Reading the interface between a minibinder and a flax S-protein homolog

The target is an S-protein homolog from Linum, possibly just one domain of it: MTRMQLQERIHKAILTAAFVLQLHAAVMEDRVVTAGYYDATVIVSNKLSSEMAVIVHCRSKQHDLGARAVGAGASYSFTFGKNLFGGTLFWCRAAFQDRRLAFLAFKQDDEGNVYVIDFEVSDDGVDRVNGEERVHITGWNRK

The starting design is a 90-residue minibinder: MKVKFGDVTIELEKDKKYNIVLELSNVEDENGNLAEAFALFTIKDGEVYQEIIDMSDVEDEETEKKFEKGKKKGEEKAKKLFEKLKEALK

Predicted complex (target, then binder):
Amino acid sequence: MTRMQLQERIHKAILTAAFVLQLHAAVMEDRVVTAGYYDATVIVSNKLSSEMAVIVHCRSKQHDLGARAVGAGASYSFTFGKNLFGGTLFWCRAAFQDRRLAFLAFKQDDEGNVYVIDFEVSDDGVDRVNGEERVHITGWNRK
Amino acid sequence: MKVKFGDVTIELEKDKKYNIVLELSNVEDENGNLAEAFALFTIKDGEVYQEIIDMSDVEDEETEKKFEKGKKKGEEKAKKLFEKLKEALK
Repeated sequence: MTRMQLQERIHKAILTAAFVLQLHAAVMEDRVVTAGYYDATVIVSNKLSSEMAVIVHCRSKQHDLGARAVGAGASYSFTFGKNLFGGTLFWCRAAFQDRRLAFLAFKQDDEGNVYVIDFEVSDDGVDRVNGEERVHITGWNRK
Repeated sequence: MKVKFGDVTIELEKDKKYNIVLELSNVEDENGNLAEAFALFTIKDGEVYQEIIDMSDVEDEETEKKFEKGKKKGEEKAKKLFEKLKEALK
């Protein structure tokens, strides 16, 4: 399955996952399952010290979400259905001025039951944030 | 006030900040490596600023030439939009 053919298939997979989630929930009644357990949200916030916008472009093999500008102090988020059998991956690229970075925004096999993943883009690159905990993911590269 | 550019209408208010992205070029090679270029327009305090930003992972010469040709064409469109935005904020 190629990545370019999969944008439509992620939309179909979300619908299929909702259908399969419905069947799965009916079969797994003693293991409480809600739609929230199969959905994940990635958030990318612009925390640059300047008032500059950051261009953010996130993709999976199935979906190209397109690029957008994330203004100073603003956030971009997207929500997707997790694959019931694993394997969902999203990569993001970010740029401003002559600076570039890429990072893995979601890998289903690594995330377990996490359904909100919060990234902050700052002068030092990208951090993942969980409450007061902060993990540095990557710094900026120059073009 | 309203700025029309192609099929898009941009509605501007004098005292607000805006970030507008125009895609100039987008190509992908056979290995899935992507090259893309954007014009970022920033509107602040009634002034319009433009910056060209690109991100390229493409290595083969033929795909890079296609990217640069598209970028050059896109920059012509960016000049038109830049002038329209400046005129609208005059």

The site lies across the target's strands and neighboring loops. It mixes nonpolar side chains, including Ile55, Ala67, Ala69 and Ala95, with polar and charged ones, including Glu51, His57, Arg59, Arg93, Gln97, Arg100 and Lys143. The binder meets it mainly with its third, fourth and fifth strands.

All structures and outcomes here come from computer predictions assessed at the interface, not from measurements. Every swap is in the binder, and each variant is built on and compared with the running best, which is initially the starting design.

1. Q: Binder loop residue Asn31 has no steady target contact. Met55, also in a loop, rests against the target's Arg93, Ala95 and Arg100, with a backbone hydrogen bond to Arg93. Would Asn31Ser+Met55His hurt the binder's grip? A: Yes, predicted binding weakens sharply. No reliable docked arrangement emerges, so there are no new contacts to read. A polar ring may fit poorly where flexible methionine lay, but the two swaps cannot be separated.

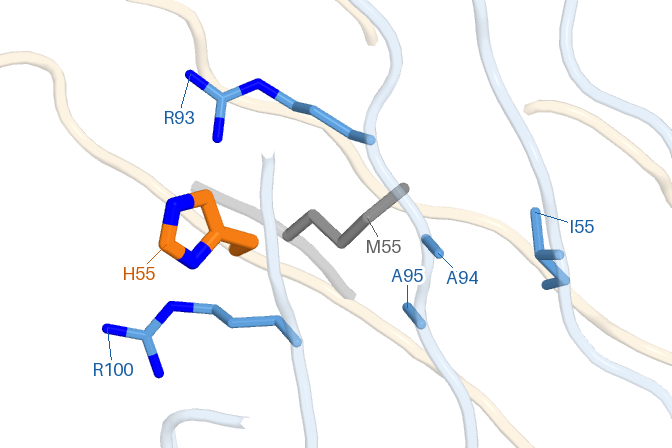
Met55His near the target's Ile55, Arg93, Ala95 and Arg100, with the old side chain gray, the new one orange and target residues blue. Dashes in these pictures mark polar contacts in a single prediction; the discussion ignores those that don't recur across predictions.

2. Q: Met55Ile changes only that loop methionine beside the target's Arg93, Ala95 and Arg100. True or false: this variant binds less tightly than the running best. A: True, in the prediction, and its placement becomes uncertain. Isoleucine is also hydrophobic, but it is shorter and branches near the backbone. The position probably depends on methionine's reach and flexibility as well as its greasiness.

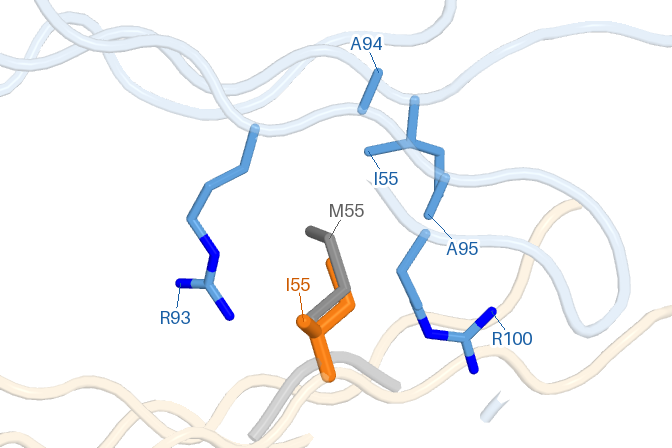
Met55Ile laid onto the earlier pose, near the target's Arg93, Ala95 and Arg100.

3. Q: Phe38, on the binder's fourth strand, sits against the target's Ile55 and Ala67. Asp54, on the fifth, forms salt bridges with the target's Arg100 and Lys143 and a backbone hydrogen bond to Arg100. Does Phe38Ile+Asp54Ser strengthen the hold? A: No, the modelled hold gets much weaker, with no dependable pose. The pair removes both an aromatic ring and a negative charge, and either loss could matter.

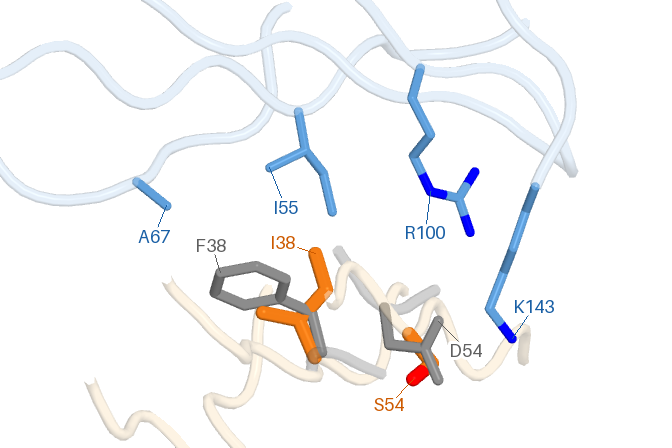
Phe38Ile+Asp54Ser laid onto the earlier pose, with the target's Ile55, Ala67, Arg100 and Lys143.

4. Q: Phe38Ile alone replaces the ring touching the target's Ile55 and Ala67. Is it a gain or a loss for binding, in your view? A: Seemingly a large loss, and the prediction again fails to settle on a pose. This swap is damaging without Asp54Ser, whose own effect remains unknown. A compact, branched side chain probably cannot cover the nonpolar patch as a broad ring does.

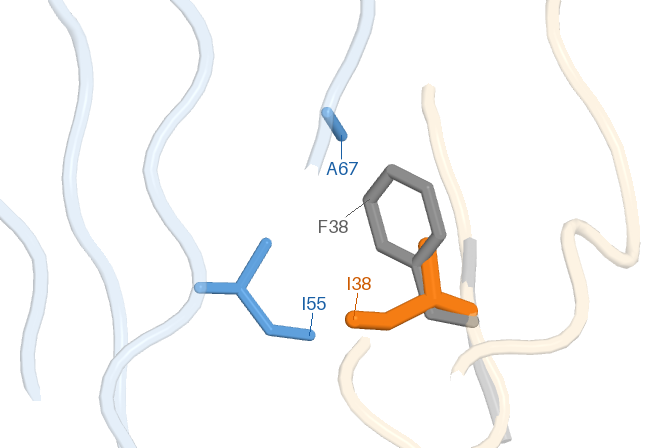
Phe38Ile laid onto the earlier pose, beside the target's Ile55 and Ala67.

5. Q: On the binder's fourth strand, Leu34 leans on the target's Arg59. Glu36 lies against the target's His57 and Arg93, hydrogen bonding to the first and forming a salt bridge with the second. Tell me whether Leu34Lys+Glu36Ile affects binding. A: It seems to: computed binding drops steeply, and the binder cannot be placed with confidence. Adding a positive charge and removing a negative one likely suits this arginine-rich surface poorly, though neither swap is tested alone.

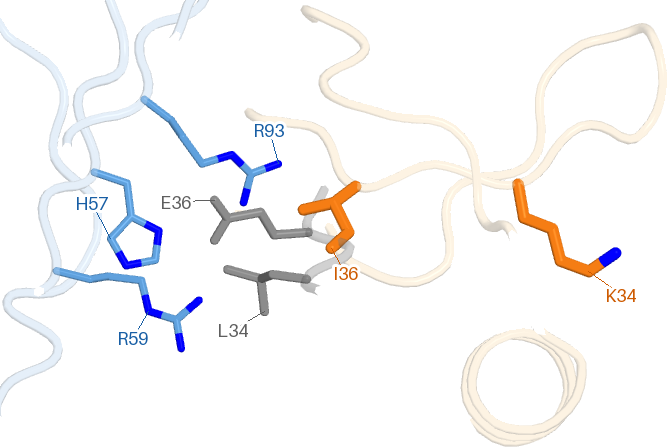
Leu34Lys+Glu36Ile laid onto the earlier pose, with the target's His57, Arg59 and Arg93.

6. Q: Glu28, on the binder's third strand, makes a salt bridge with the target's Arg59. Would Glu28Ala hurt the grip? A: Yes, it is predicted to weaken binding. Alanine makes no lasting target contact, and the binder shifts. The charge pair probably helps hold this part of the interface in place.

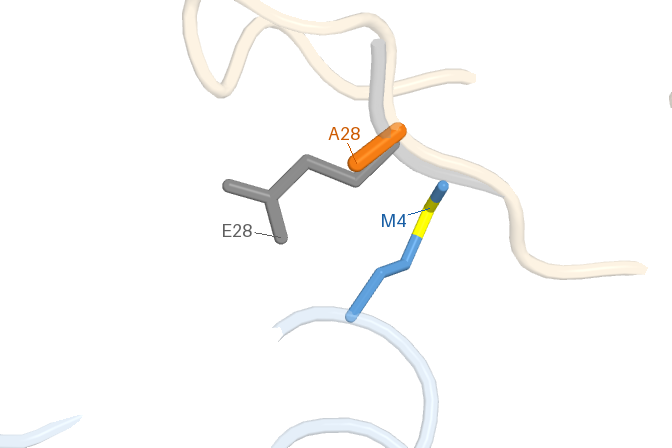
Glu28Ala with the target's Met4, the old binder laid onto the new pose.

7. Q: Phe38Tyr adds a hydroxyl to the ring against the target's Ile55 and Ala67. True or false: this variant binds less tightly than the running best. A: False; it is predicted to bind more tightly and becomes the running best. Tyrosine keeps the same partners while the pose shifts. Binder Gly32 gains a backbone hydrogen bond to the target's Arg59, and binder Ile53 reaches the target's Gln97, although Asp54 gives up its salt bridge to the target's Arg100. No hydrogen bond appears for the hydroxyl itself, so the benefit may come from the adjusted seating.

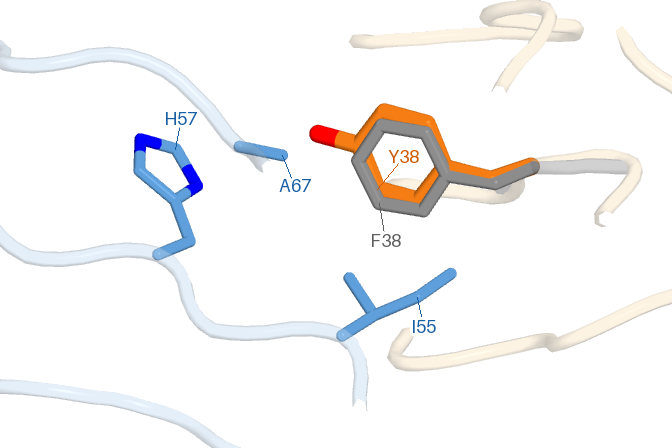
Phe38Tyr with the target's Ile55, His57 and Ala67, the old binder laid onto the new pose.

8. Q: The binder's Tyr38 now covers the target's Ile55 and Ala67. Does Tyr38His strengthen the hold? A: No, expected binding falls a long way, and no trustworthy pose remains. Histidine is aromatic, but smaller and more polar. Together with the isoleucine result, this suggests that the patch favors a large, mostly nonpolar ring.

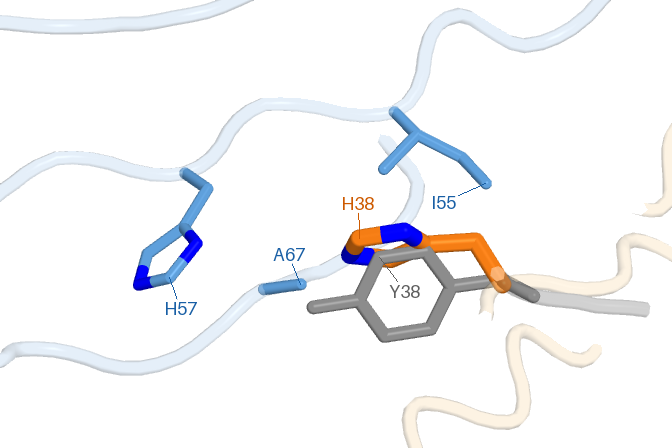
Tyr38His laid onto the earlier pose, near the target's Ile55, His57 and Ala67.

9. Q: Val8 and Glu11 sit on the binder's second strand, neither in steady contact with the target. Is Val8Trp+Glu11Met a gain or a loss? A: Seemingly a heavy loss, with the predicted docking left unresolved. The contacts do not explain it. Bulky tryptophan or the missing charge might disturb the binder's own structure, but that is a guess.

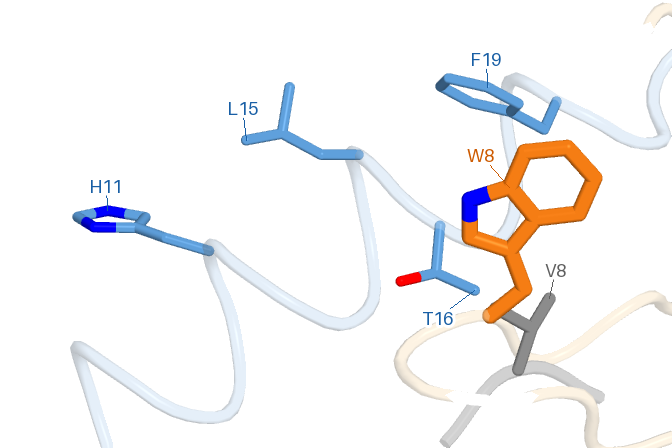
Val8Trp with the target's His11, Leu15, Thr16 and Phe19.

10. Q: Asn19, on the binder's third strand, fits against the target's Ala53. Tell me whether Asn19Gln affects binding. A: It seems to: modelled binding weakens greatly. Glutamine only grazes the target's Ala53 and Gly71, and the binder moves. Its Val21 and Ile53 pick up the target's Ile55 and Ala95, respectively, but Gly32 loses its hydrogen bond to the target's Arg59. With the amide unchanged, the likely problem is one extra carbon in a close fit.

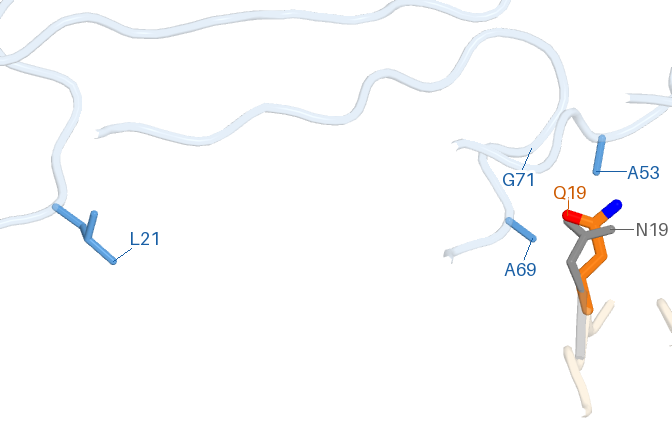
Asn19Gln with the target's Leu21, Ala53, Ala69 and Gly71.

11. Q: Val21, on the binder's third strand, touches the target's Ala69. Gly32, on the fourth, makes a backbone hydrogen bond to the target's Arg59. Would Val21Leu+Gly32Tyr hurt the grip? A: No, it is predicted to improve it, and both swaps join the running best. Leu21 nestles against the target's Ile55, Ala67 and Arg68, while Tyr32 keeps the backbone bond. Leucine's longer reach plausibly fills out the nonpolar patch shared with Tyr38, but no variant isolates either swap's contribution.

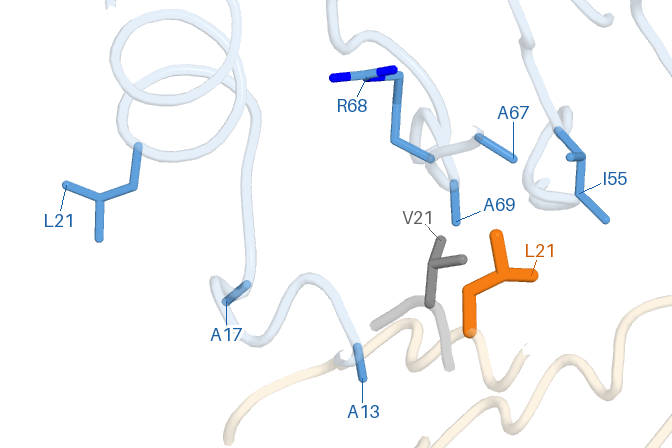
Val21Leu with target residues including Ile55, Ala67, Arg68 and Ala69.

12. Q: Binder Leu34 lies against the target's Arg59 and now has a backbone hydrogen bond to its Arg93. The binder's Glu51, on the fifth strand, rests on the target's Gln97. True or false: Leu34Met+Glu51Asp binds less tightly than the running best. A: False; predicted binding is roughly equal, and the running best stays. Met34 keeps the backbone bond but leaves Arg59, and the shorter Asp51 just brushes Gln97. Binder Tyr32 loses its bond to Arg59, while Met55 gains contact with the target's Ala94. These conservative swaps seem tolerable together, though their effects could offset each other.

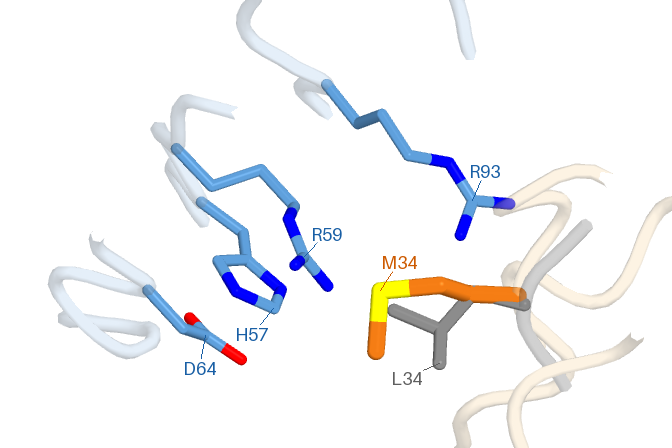
Leu34Met with the target's His57, Arg59, Asp64 and Arg93.

13. Q: On the binder's third strand, Tyr18 has no steady target contact, while Leu21 meets the target's Ile55, Ala67 and Arg68. Does Tyr18Phe+Leu21Phe strengthen the hold? A: No, it is much weaker in the model. Phe18 stays clear of the target, and Phe21 keeps Ala67 and Arg68 but loses Ile55. The pose shifts, pairing binder Lys44 with the target's Glu51 and binder Ile53 with its Phe96. A rigid ring may be too bulky at position 21, although losing the Tyr18 hydroxyl could also matter.

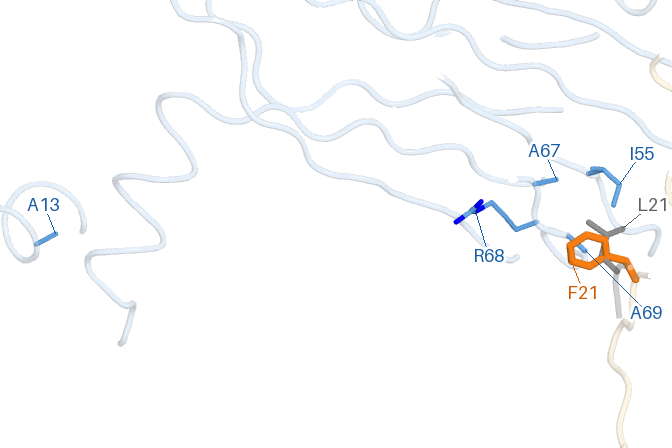
Leu21Phe with target residues including Ile55, Ala67, Arg68 and Ala69.

14. Q: Binder loop residue Lys17 forms a salt bridge with the target's Glu51, and Tyr38 lies on the target's Ile55 and Ala67. Would you call Lys17Val+Tyr38Phe a gain or a loss? A: Seemingly a loss, by the prediction. Val17 has no stable partner, while Phe38 retains the ring's contacts. The binder shifts: its Lys44 takes over the salt bridge and Met55 reaches the target's Ala94, but Tyr32 and Leu34 let go of the target's Arg59. Undoing the earlier tyrosine gain could account for this, so the cost of losing Lys17 is unclear.

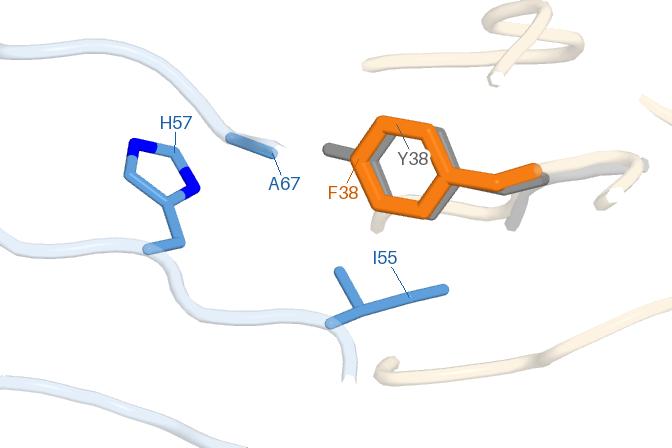
Tyr38Phe beside the target's Ile55, His57 and Ala67.

15. Q: Neither Tyr18 nor Glu23, both on the binder's third strand, touches the target consistently. Tell me whether Tyr18Trp+Glu23Phe affects binding. A: It seems to: computed binding is far weaker. Trp18 finds no partner, and Phe23 only skims the target's Thr16. In the shifted pose, binder Lys44 pairs with the target's Glu51, while Tyr32 and Leu34 lose the target's Arg59. The added bulk may unseat the strand without providing useful contact in return.

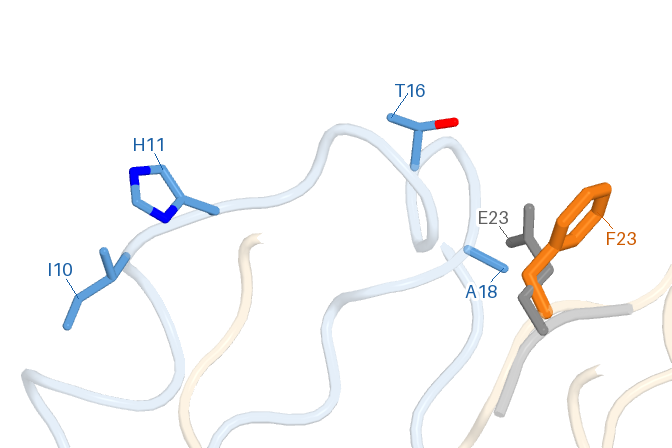
Glu23Phe with the target's Ile10, His11, Thr16 and Ala18.

16. Q: Leu22, on the binder's third strand, has no regular target contact, and Tyr38 covers the target's Ile55 and Ala67. Would Leu22Thr+Tyr38Glu hurt the grip? A: Yes, severely in the prediction, which yields no convincing pose. Putting a charge on a nonpolar patch is likely costly, in keeping with the other swaps at position 38. Threonine might also unsettle the binder's fold.

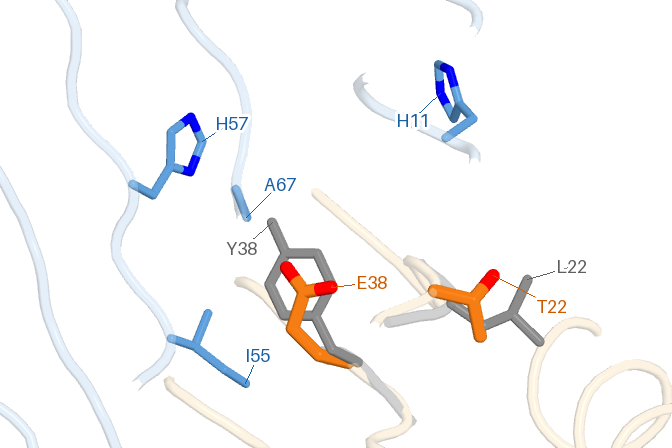
Leu22Thr+Tyr38Glu laid onto the earlier pose, with the target's His11, Ile55, His57 and Ala67.

17. Q: Glu28Gln changes the binder's salt bridge partner for the target's Arg59. True or false: this variant binds less tightly than the running best. A: True, it is predicted to bind less tightly. Gln28 makes only glancing contact with Arg59, and binder Tyr32 and Leu34 lose that arginine too, though Ser56 gains a backbone hydrogen bond to the target's Lys143. Glutamine keeps glutamate's size but, like alanine, lacks its charge, which points to the charge as the important feature.

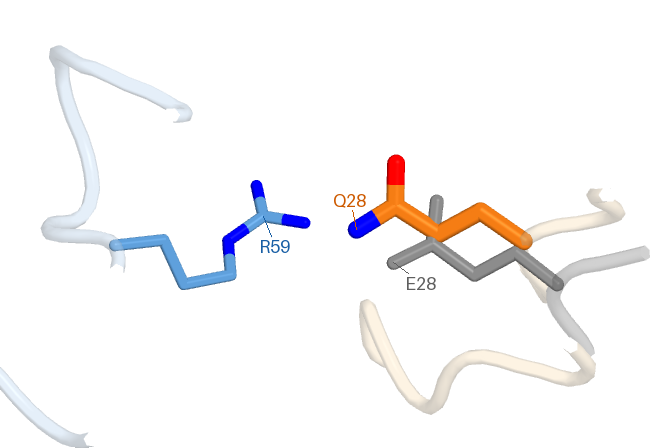
Glu28Gln beside the target's Arg59.

The best design overall comes from variant 11 and carries Val21Leu+Gly32Tyr+Phe38Tyr. Its interface is confidently modelled, and its predicted binding is far better than that of the start.

Its sequence is: MKVKFGDVTIELEKDKKYNILLELSNVEDENYNLAEAYALFTIKDGEVYQEIIDMSDVEDEETEKKFEKGKKKGEEKAKKLFEKLKEALK

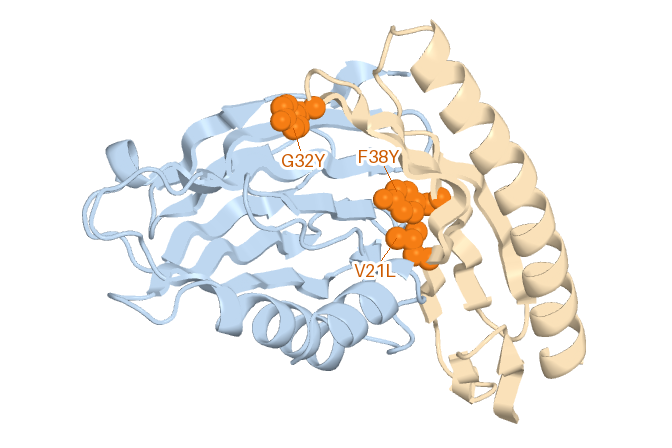
The whole final complex, with the target pale blue, the binder pale orange and the side chains that differ from the start as orange spheres.

So what does this target want? The predictions favor well-fitted nonpolar cover for its Ile55 and Ala67. That means a large ring at binder position 38, with tyrosine ahead of phenylalanine, and leucine at 21, a gain seen only together with Tyr32. They also favor flexible methionine at binder position 55, against the target's Arg93 and Ala95, and short asparagine at 19, against its Ala53.

Around that center, the favored design matches the target's charges. Binder Glu28 facing Arg59 has the clearest support. Binder Glu36 pairs with the target's Arg93 and His57, Asp54 with its Lys143, and Lys17 with its Glu51, though these were only changed alongside other residues. Binder positions 34 and 51 appear to accept conservative swaps.

The predictions argue against smaller or charged side chains at 38, isoleucine at 55, extra length at 19 and a neutral residue at 28. Paired swaps also urge caution about a ring at 21, a more positive fourth strand, and added bulk at 8, 18 or 23, where the original residues have no steady target contact.